Q: What is the starting design, and how does it sit? The target is an HTH arsR-type domain-containing protein from Actinomycetes, and the binder is an antibody Fv.

Target: MGHGIDTADSATTRERLEAVGTADVAATLQALATPSRLRILAHLQEGPCSVGDLAEAVGMETSACSHQLRLLRNLGLVSGERHGRSIVYALYDNHVAELLDQALHHVEHLRLGLRDTPAAVAEDAPAGP

Starting design: VH: EVQLVQSGAEVKKPGASVKVSCKASGYTFLLAAIHWVRQAPGQGLEWIGGINPYLREAVYRRKFQGRVTMTADTSTSTVYMELSSLRSEDTAVYYCARETFEAPFFVWGQGTLVTVSS VL: DVQVTQSPSSLSASVGDRVTITCRSSQSFLDSNSDSDLSWYLHKPGKAPQLLIYEISKRASGVPDRFSGSGSGTDFTLTISSLQPEDFATYYCMQRYFDDITFGQGTKVEIK

Here is the predicted structure of the unmutated complex.
């Protein structure tokens, strides 16, 4: 159902999950499910960063930040490269940035009561409860 | 409960290969890398390499580059380490170990004795 | 390859003694740019290694308070404040630099 419609919808979300591997998608989302990893990813959205500068920016011990970055790298959420004696980390690609952005927009809209409206119209959304 | 269960002891001749398995349970297999560490008689612990089952990528210590291959089978949650061109110096107990979110190498397999003798 | 050297190679001690083991890396892996870590393991014959300390000074789950870690730069220390009968074993430090992992050569703690 849904297959063969070239002009409207090519595949359902369910079909795409099965093709990609539901467990792989779940593992990716699980990696986002802690405040410390979210802060790391959010900071890297601003640009590439060494482990020491990142740890300082997010308020972590350097060794703890290193462990989190290794786990994020294992799941394809960040990349790390040697630049001389330094290791520089970045978001893996723009899809990771887009994922973070959509999660933020959703939470922002719930807090502001917005539906169907992106954050670009924030001047219309300053309602309190 | 997180467990790593390894295959049984092996006896091999010089020049042969050995393939040791490490079956993981009690956690999401794709979330953690599995590493291999050995100890030869009278020697210390020696890291061999590690495999990332999600990206299916392995990193090997330079000393073993070209002789070791690590693979993962996600359908059985099992990692394999194959060491080729065996020498008597490769006689050791081989351990697999799981990297965790909180700490390196918290969970270990029970070890597999590999004996290389003529 | 980074080398990690432990001192002493072995020591004899009695139950209740304070024991100190040191670990030195050939270069600093814990500066802000290098993505490194230092941990400590206990190993007894016929058993798998056991994690004691990670991130220099954090005790792993289930590890008694008598174990502590400290250090910075290239020099790190494991201390056992009051040695117990179950603590006679070989101890290893392990450093990690990005993808590279190196164990120290070990320190055997024997009963006096």
């Amino acid at each position: 159902m849904g297959h063969g419609i070239d002009t409207a919808d090519s595949a359902t979300t369910r079909e795409r999950l099965e093709a990609v591997g539901t467990a792989d998608v779940a593992a990716t989302l699980q990696a986002l499910a802690t405040p410390s990893r979210l802060r790391i990813l959010a900071h890297l959205q601003e640009g590439p960063c060494s482990v020491g500068d990142l740890a300082e920016a997010v308020g972590m011990e350097t060794s703890a930040c290193s462990h989190q970055l290794r786990l994020l790298r294992n799941l394809g959420l960040v990349s790390g490269e040697r630049h001389g004696r330094s290791i520089v980390y970045a978001l893996y690609d723009n899809h990771v940035a887009e994922l973070l952005d959509q999660a933020l927009h959703h939470v922002e809209h719930l807090r502001l009561g917005l539906r169907d409206t992106p954050a670009a119209v924030a001047e219309d959304a300053p309602a309190g409860p | 409960e997180v467990q790593l269960v390894q295959s049984g002891a092996e006896v091999k001749k010089p020049g042969a290969s050995v393939k040791v398995s490490c079956k993981a349970s009690g956690y999401t297999f794709l979330l953690a890398a599995i590493h291999w560490v050995r100890q030869a008689p009278g020697q210390g612990l020696e890291w061999i390499g590690g495999i990332n089952p999600y990206l299916r990528e392995a990193v090997y210590r330079r000393k073993f580059q070209g002789r070791v291959t690590m693979t993962a089978d996600t359908s059985t949650s099992t990692v394999y380490m194959e060491l080729s061109s065996l020498r008597s110096e490769d006689t050791a107990v081989y351990y697999c170990a799981r990297e965790t979110f909180e700490a390196p190498f918290f969970v270990w397999g029970q070890g597999t004795l590999v004996t290389v003798s003529s | 390859d980074v080398q990690v050297t432990q001192s002493p190679s072995s020591l004899s001690a009695s139950v209740g003694d304070r024991v100190t083991i040191t670990c030195r890396s050939s270069q600093s892996f814990l500066d802000s740019n290098s993505d490194s870590d230092l941990s400590w393991y206990l190993h007894k014959p016929g058993k798998a290694p056991q994690l004691l300390i990670y991130e220099i000074s954090k005790r792993a789950s289930g590890v008694p308070d008598r174990f502590s870690g400290s250090g910075s730069g290239t020099d790190f220390t494991l201390t056992i404040s009051s040695l117990q009968p179950e603590d006679f074993a070989t101890y290893y430090c392990m450093q990690r630099y990005f993808d590279d992992i190196t164990f120290g050569q070990g320190t055997k703690v024997e009963i006096k």

A: The structures and binding effects described here all come from computation, and none is a measurement. Numbering is sequential along each chain; binder residues carry VH or VL, and all others are the target's.

VH Leu30, VH Leu31, VH Tyr54 and VH Phe101 rest against target helices, while VH Glu99 forms a salt bridge with Arg70. The first VL loop makes backbone hydrogen bonds with Gly52 and Ile87, and the third lies against Arg70, Arg73 and Arg82.

Q: How does VH tyrosine 54 to leucine compare with that start?

A: The modelled interaction is about the same. Leucine keeps the packing against Asp24 and Leu75 but gives up a hydrogen bond to Thr28, suggesting that bond adds little. The starting design remains the current lead.

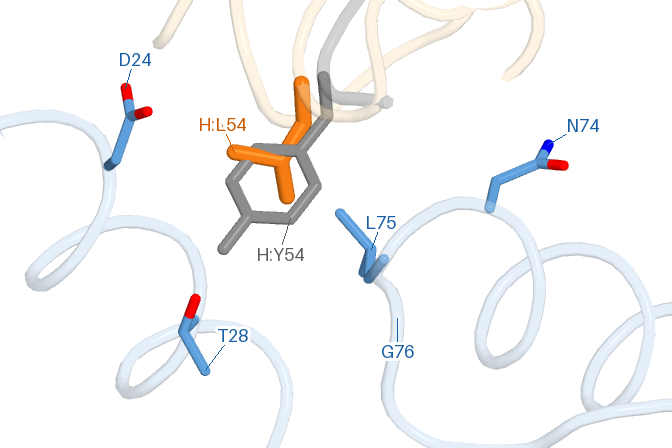
VH tyrosine 54 to leucine, with the old side chain gray, the new one orange, and target Asp24, Thr28 and Leu75 blue. Only one of the repeated predictions is pictured each time, with dashes for its possible hydrogen bonds; the description keeps to bonds found in a majority of the models.

Q: What about VH alanine 33 to glycine?

A: Predicted binding hardly moves. Alanine only grazes Asn74, and glycine has no lasting target contact. VL Arg96 gains a hydrogen bond to Ser66, without evident benefit.

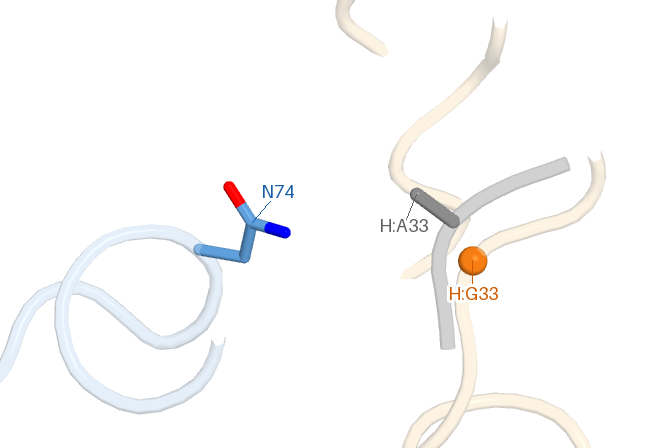
VH alanine 33 to glycine, beside target Asn74.

Q: And VL leucine 30 to isoleucine?

A: This leaves the modelled interaction essentially unchanged. Neither side chain contacts the target steadily, which may be why moving the branch point matters so little.

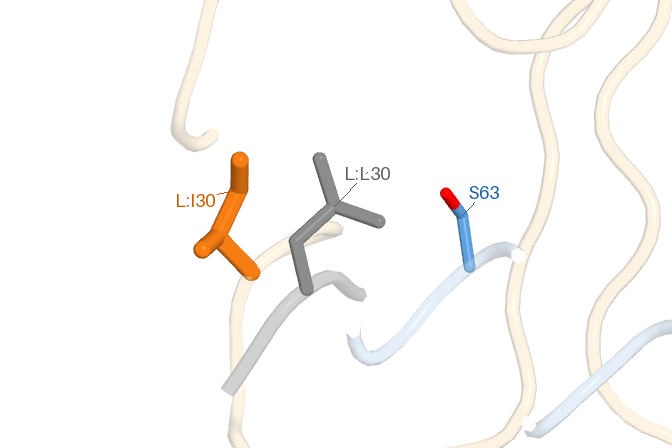
VL leucine 30 to isoleucine, with target Ser63.

Q: What does VH glutamate 99 to alanine do?

A: The modelled interaction gets far weaker. Glutamate packs against Arg70 and pairs with its positive charge, which a methyl group cannot do. Losing that salt bridge is a likely cause, though the variant's placement is too uncertain to describe its contacts.

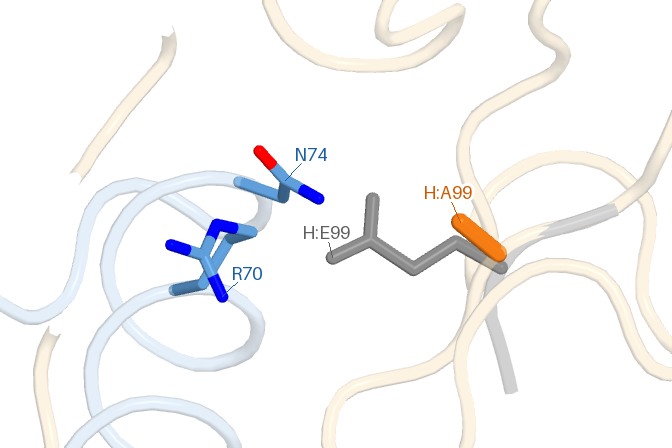
VH glutamate 99 to alanine, overlaid on the earlier design's pose, with target Arg70 and Asn74.

Q: How does VH phenylalanine 101 to leucine fare?

A: There is no clear change in the modelled interaction. Leucine still lies against Leu71 and adds a backbone hydrogen bond to His67. Elsewhere, VH Glu99 bonds to Asn74 and VL Phe98 reaches Arg82. A smaller hydrophobic group seems sufficient in this setting, but the replacement is not kept.

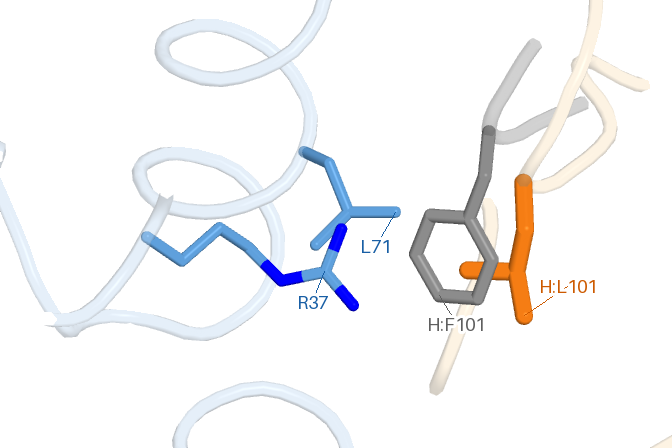
VH phenylalanine 101 to leucine, with target Arg37 and Leu71.

Q: What happens with VH threonine 100 to phenylalanine?

A: The modelled interaction holds about level. Threonine just brushes Leu71, and the ring finds no steady partner. VH Leu31 loses contact with Gln30, and VL Glu55 with Ala64, at no apparent cost.

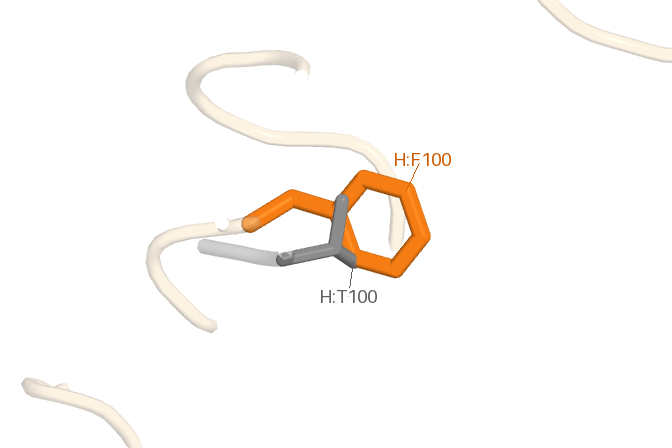
Close-up of VH threonine 100 to phenylalanine.

Q: And VH tyrosine 54 to phenylalanine?

A: The modelled interaction gets stronger, and this variant becomes the current lead. Without the hydroxyl, the Thr28 bond goes, but the ring now touches Ala27 as well as Asp24 and Leu75. VH Glu99 also meets Leu71, and VH Phe101 gains packing and a backbone hydrogen bond with Gln68. Since leucine only matches tyrosine, this patch may prefer a side chain that is both aromatic and nonpolar.

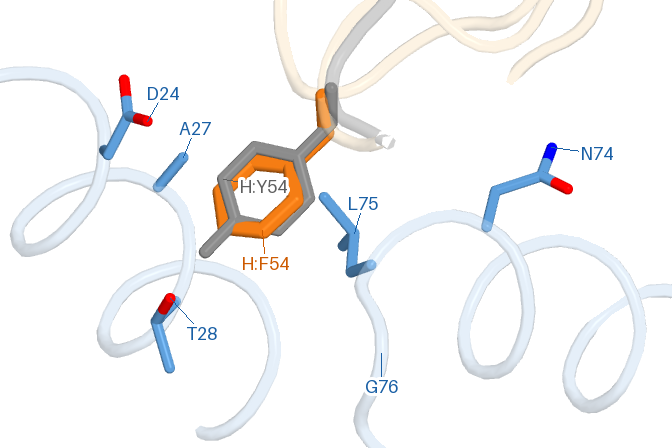
VH tyrosine 54 to phenylalanine, among target Asp24, Ala27, Thr28 and Leu75.

Q: On that lead, what does VL asparagine 33 to aspartate do?

A: Predicted binding stays much as it is. Both residues hydrogen-bond to Ser50, touch Ser50 and Ser86, and pair backbones with Ile87. Aspartate brings a negative charge near Asp53, but its similar shape seems to preserve the fit. Asparagine stays.

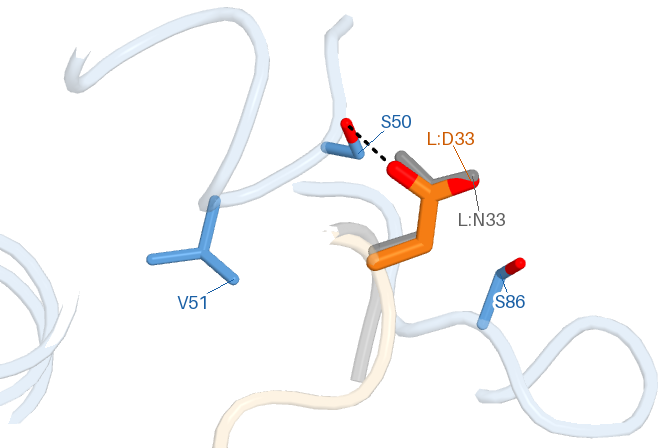
VL asparagine 33 to aspartate, with target Ser50, Val51 and Ser86.

Q: How about VL arginine 96 to tyrosine?

A: This trial gives a stronger modelled interaction, so the replacement is carried forward. The old arginine presses against Arg70, putting like charges together. Tyrosine keeps the packing and presumably relieves the repulsion. Other gains may contribute: VL Asp35 forms a salt bridge with Arg73, the VL Ser36 backbone bonds to Ser66, and VL Ile56 touches Ser63.

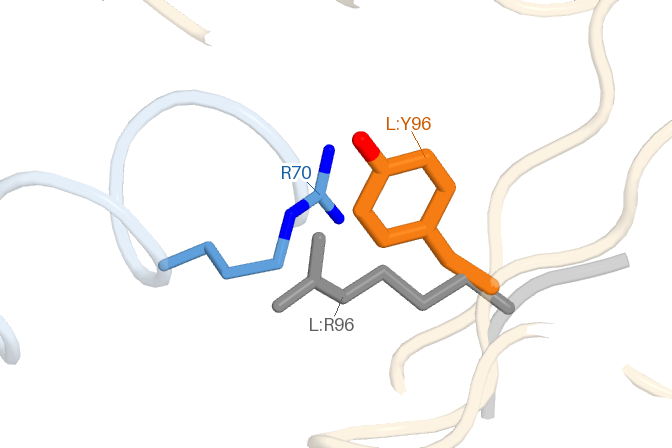
VL arginine 96 to tyrosine, beside target Arg70.

Q: What comes of VL serine 32 to arginine?

A: The modelled interaction is about as strong as before, and the current lead stands. Arginine retains the backbone bond with Gly52, adds contacts there and at Ser50, and forms salt bridges with Asp53 and Glu56. Meanwhile, VH Asn52 loses its bond to the Asn74 backbone. That loss, or the cost of ordering and desolvating a long charged side chain, may cancel the gains.

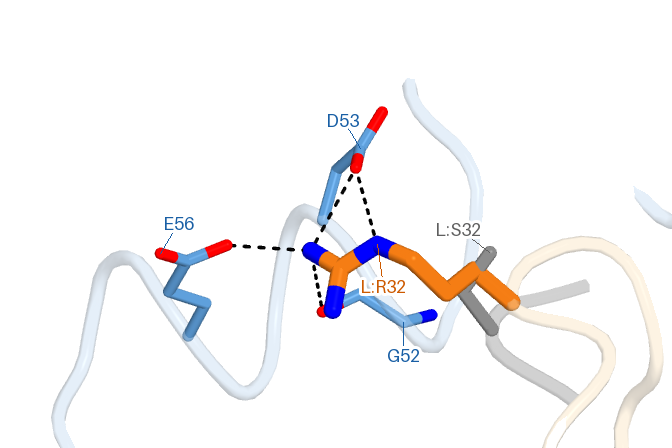
VL serine 32 to arginine, with target Gly52, Asp53 and Glu56.

Q: And VH threonine 100 to tyrosine?

A: Here the modelled interaction gets much weaker. Either residue bonds to His67 through its backbone, but VH Leu30 loses contact with Ala27, VH Glu99 with Leu71, and VH Phe101 with Ala31. Tyrosine may disturb the surrounding packing. Bulk alone is a poor explanation, since phenylalanine is tolerated in the starting design; the hydroxyl or the changed background could matter.

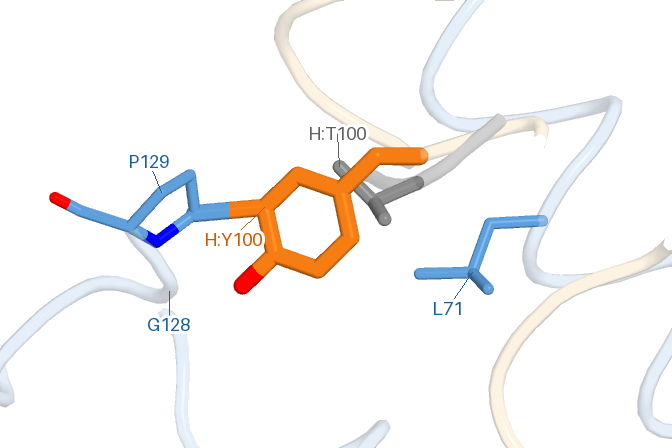
VH threonine 100 to tyrosine, with target Leu71, Gly128 and Pro129.

Q: What is the effect of VL aspartate 99 to tyrosine?

A: A far weaker modelled interaction results. In the current lead, aspartate makes only glancing contact with Arg73, whereas tyrosine packs against it and forms a hydrogen bond. Yet VH Leu30 loses Ala27, and VH Phe101 loses Ala31 and Leu72. The local gain may come at the expense of the VH fit, and removing a negative charge near target arginines could also hurt.

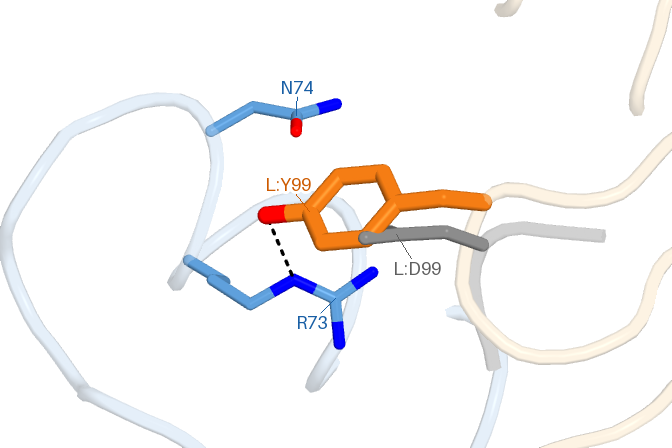
VL aspartate 99 to tyrosine, with target Arg73 and Asn74.

Q: How does VH leucine 55 to tyrosine compare?

A: It makes the modelled interaction much weaker. Leucine rests on Asn74, and tyrosine extends that contact to Leu75 and Gly76. These contacts do not explain the drop.

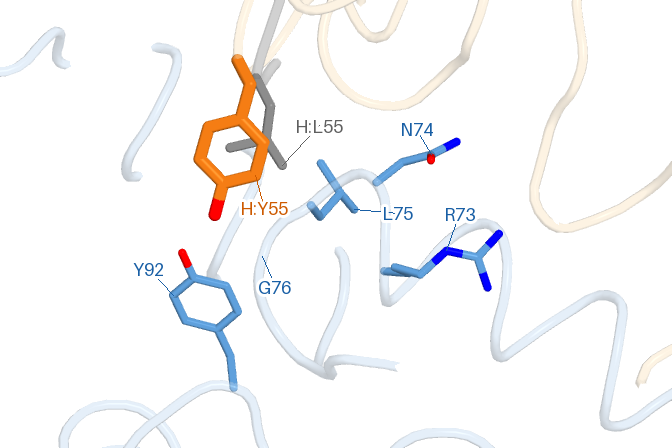
VH leucine 55 to tyrosine, with target Asn74, Leu75 and Gly76.

Q: What does VH phenylalanine 101 to leucine do in the current lead?

A: The modelled interaction gets weaker, so phenylalanine stays. The ring now nestles among Ala31, Arg37, Gln68, Leu71, Leu72 and Leu75, while leucine manages only packing with Gln30 and a backbone bond to Arg37. Contacts shift elsewhere too: VH Thr100 loses its bond to His67, and VH Glu99 gains one to Asn74. Leucine can apparently replace a ring that touches only Leu71, but not one so extensively surrounded.

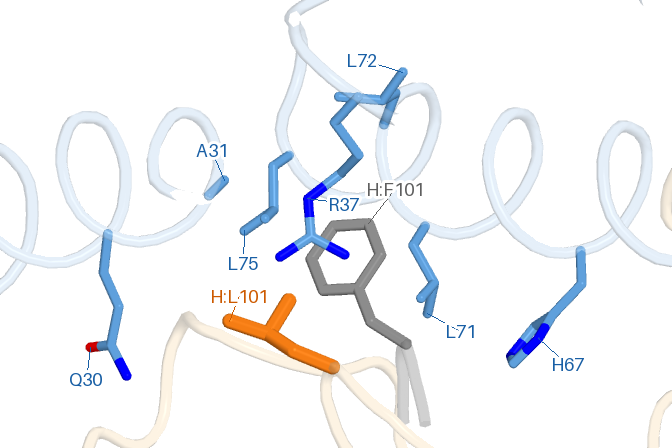
VH phenylalanine 101 to leucine, among target Gln30, Ala31, Arg37, Leu71, Leu72 and Leu75.

Q: And VH asparagine 52 to serine?

A: With serine the modelled interaction gets stronger, and the replacement is kept. Both residues touch Asn74 and hydrogen-bond to its backbone. Elsewhere, VL Asp37 gains contact with Ser63, while VH Leu30 loses Ala27. The shorter side chain may make the same bond with less crowding, though the contacts leave the cause open.

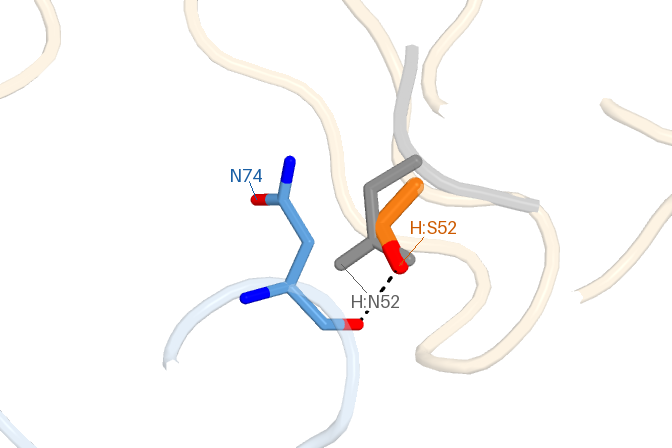
VH asparagine 52 to serine, beside target Asn74.

Q: Which design ranks highest overall?

A: The one combining VH tyrosine 54 to phenylalanine, VL arginine 96 to tyrosine and VH asparagine 52 to serine. Its modelled interaction is far stronger than the start's, and its interface is confidently predicted.

Final design: VH: EVQLVQSGAEVKKPGASVKVSCKASGYTFLLAAIHWVRQAPGQGLEWIGGISPFLREAVYRRKFQGRVTMTADTSTSTVYMELSSLRSEDTAVYYCARETFEAPFFVWGQGTLVTVSS VL: DVQVTQSPSSLSASVGDRVTITCRSSQSFLDSNSDSDLSWYLHKPGKAPQLLIYEISKRASGVPDRFSGSGSGTDFTLTISSLQPEDFATYYCMQYYFDDITFGQGTKVEIK

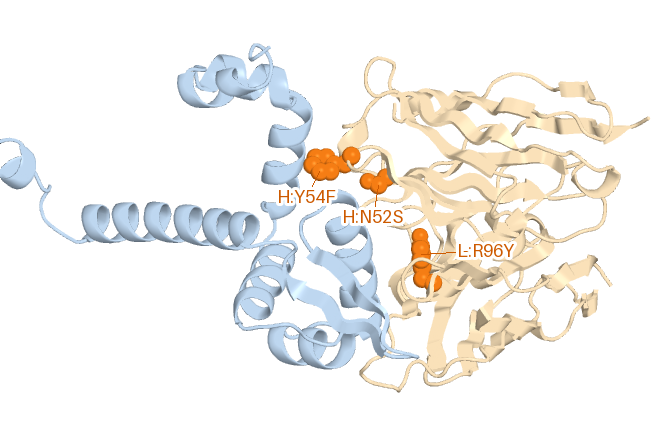
The final complex, with the target pale blue, the binder pale orange and the side chains that differ from the start as orange spheres.

Q: What does this target want from a binder?

A: The predictions favor nonpolar rings against its helices: VH Phe54 by Ala27 and Leu75, and VH Phe101 among Ala31, Leu71, Leu72 and Leu75. At Arg70 they favor an acidic partner, VH Glu99, alongside the uncharged ring of VL Tyr96. Small, polar VH Ser52 suits the Asn74 backbone. VL Ser32, VL Asn33, VL Asp35 and VL Phe98 hold the region around Gly52, Ile87 and Tyr89 through hydrogen bonds and packing, while VL Asp99 pairs with Arg82.

They disfavor alanine at VH 99, a positive charge at VL 96, leucine at VH 101 once that ring is well surrounded, and tyrosine at VH 55, VH 100 or VL 99. Extra local contacts alone do not ensure stronger predicted binding.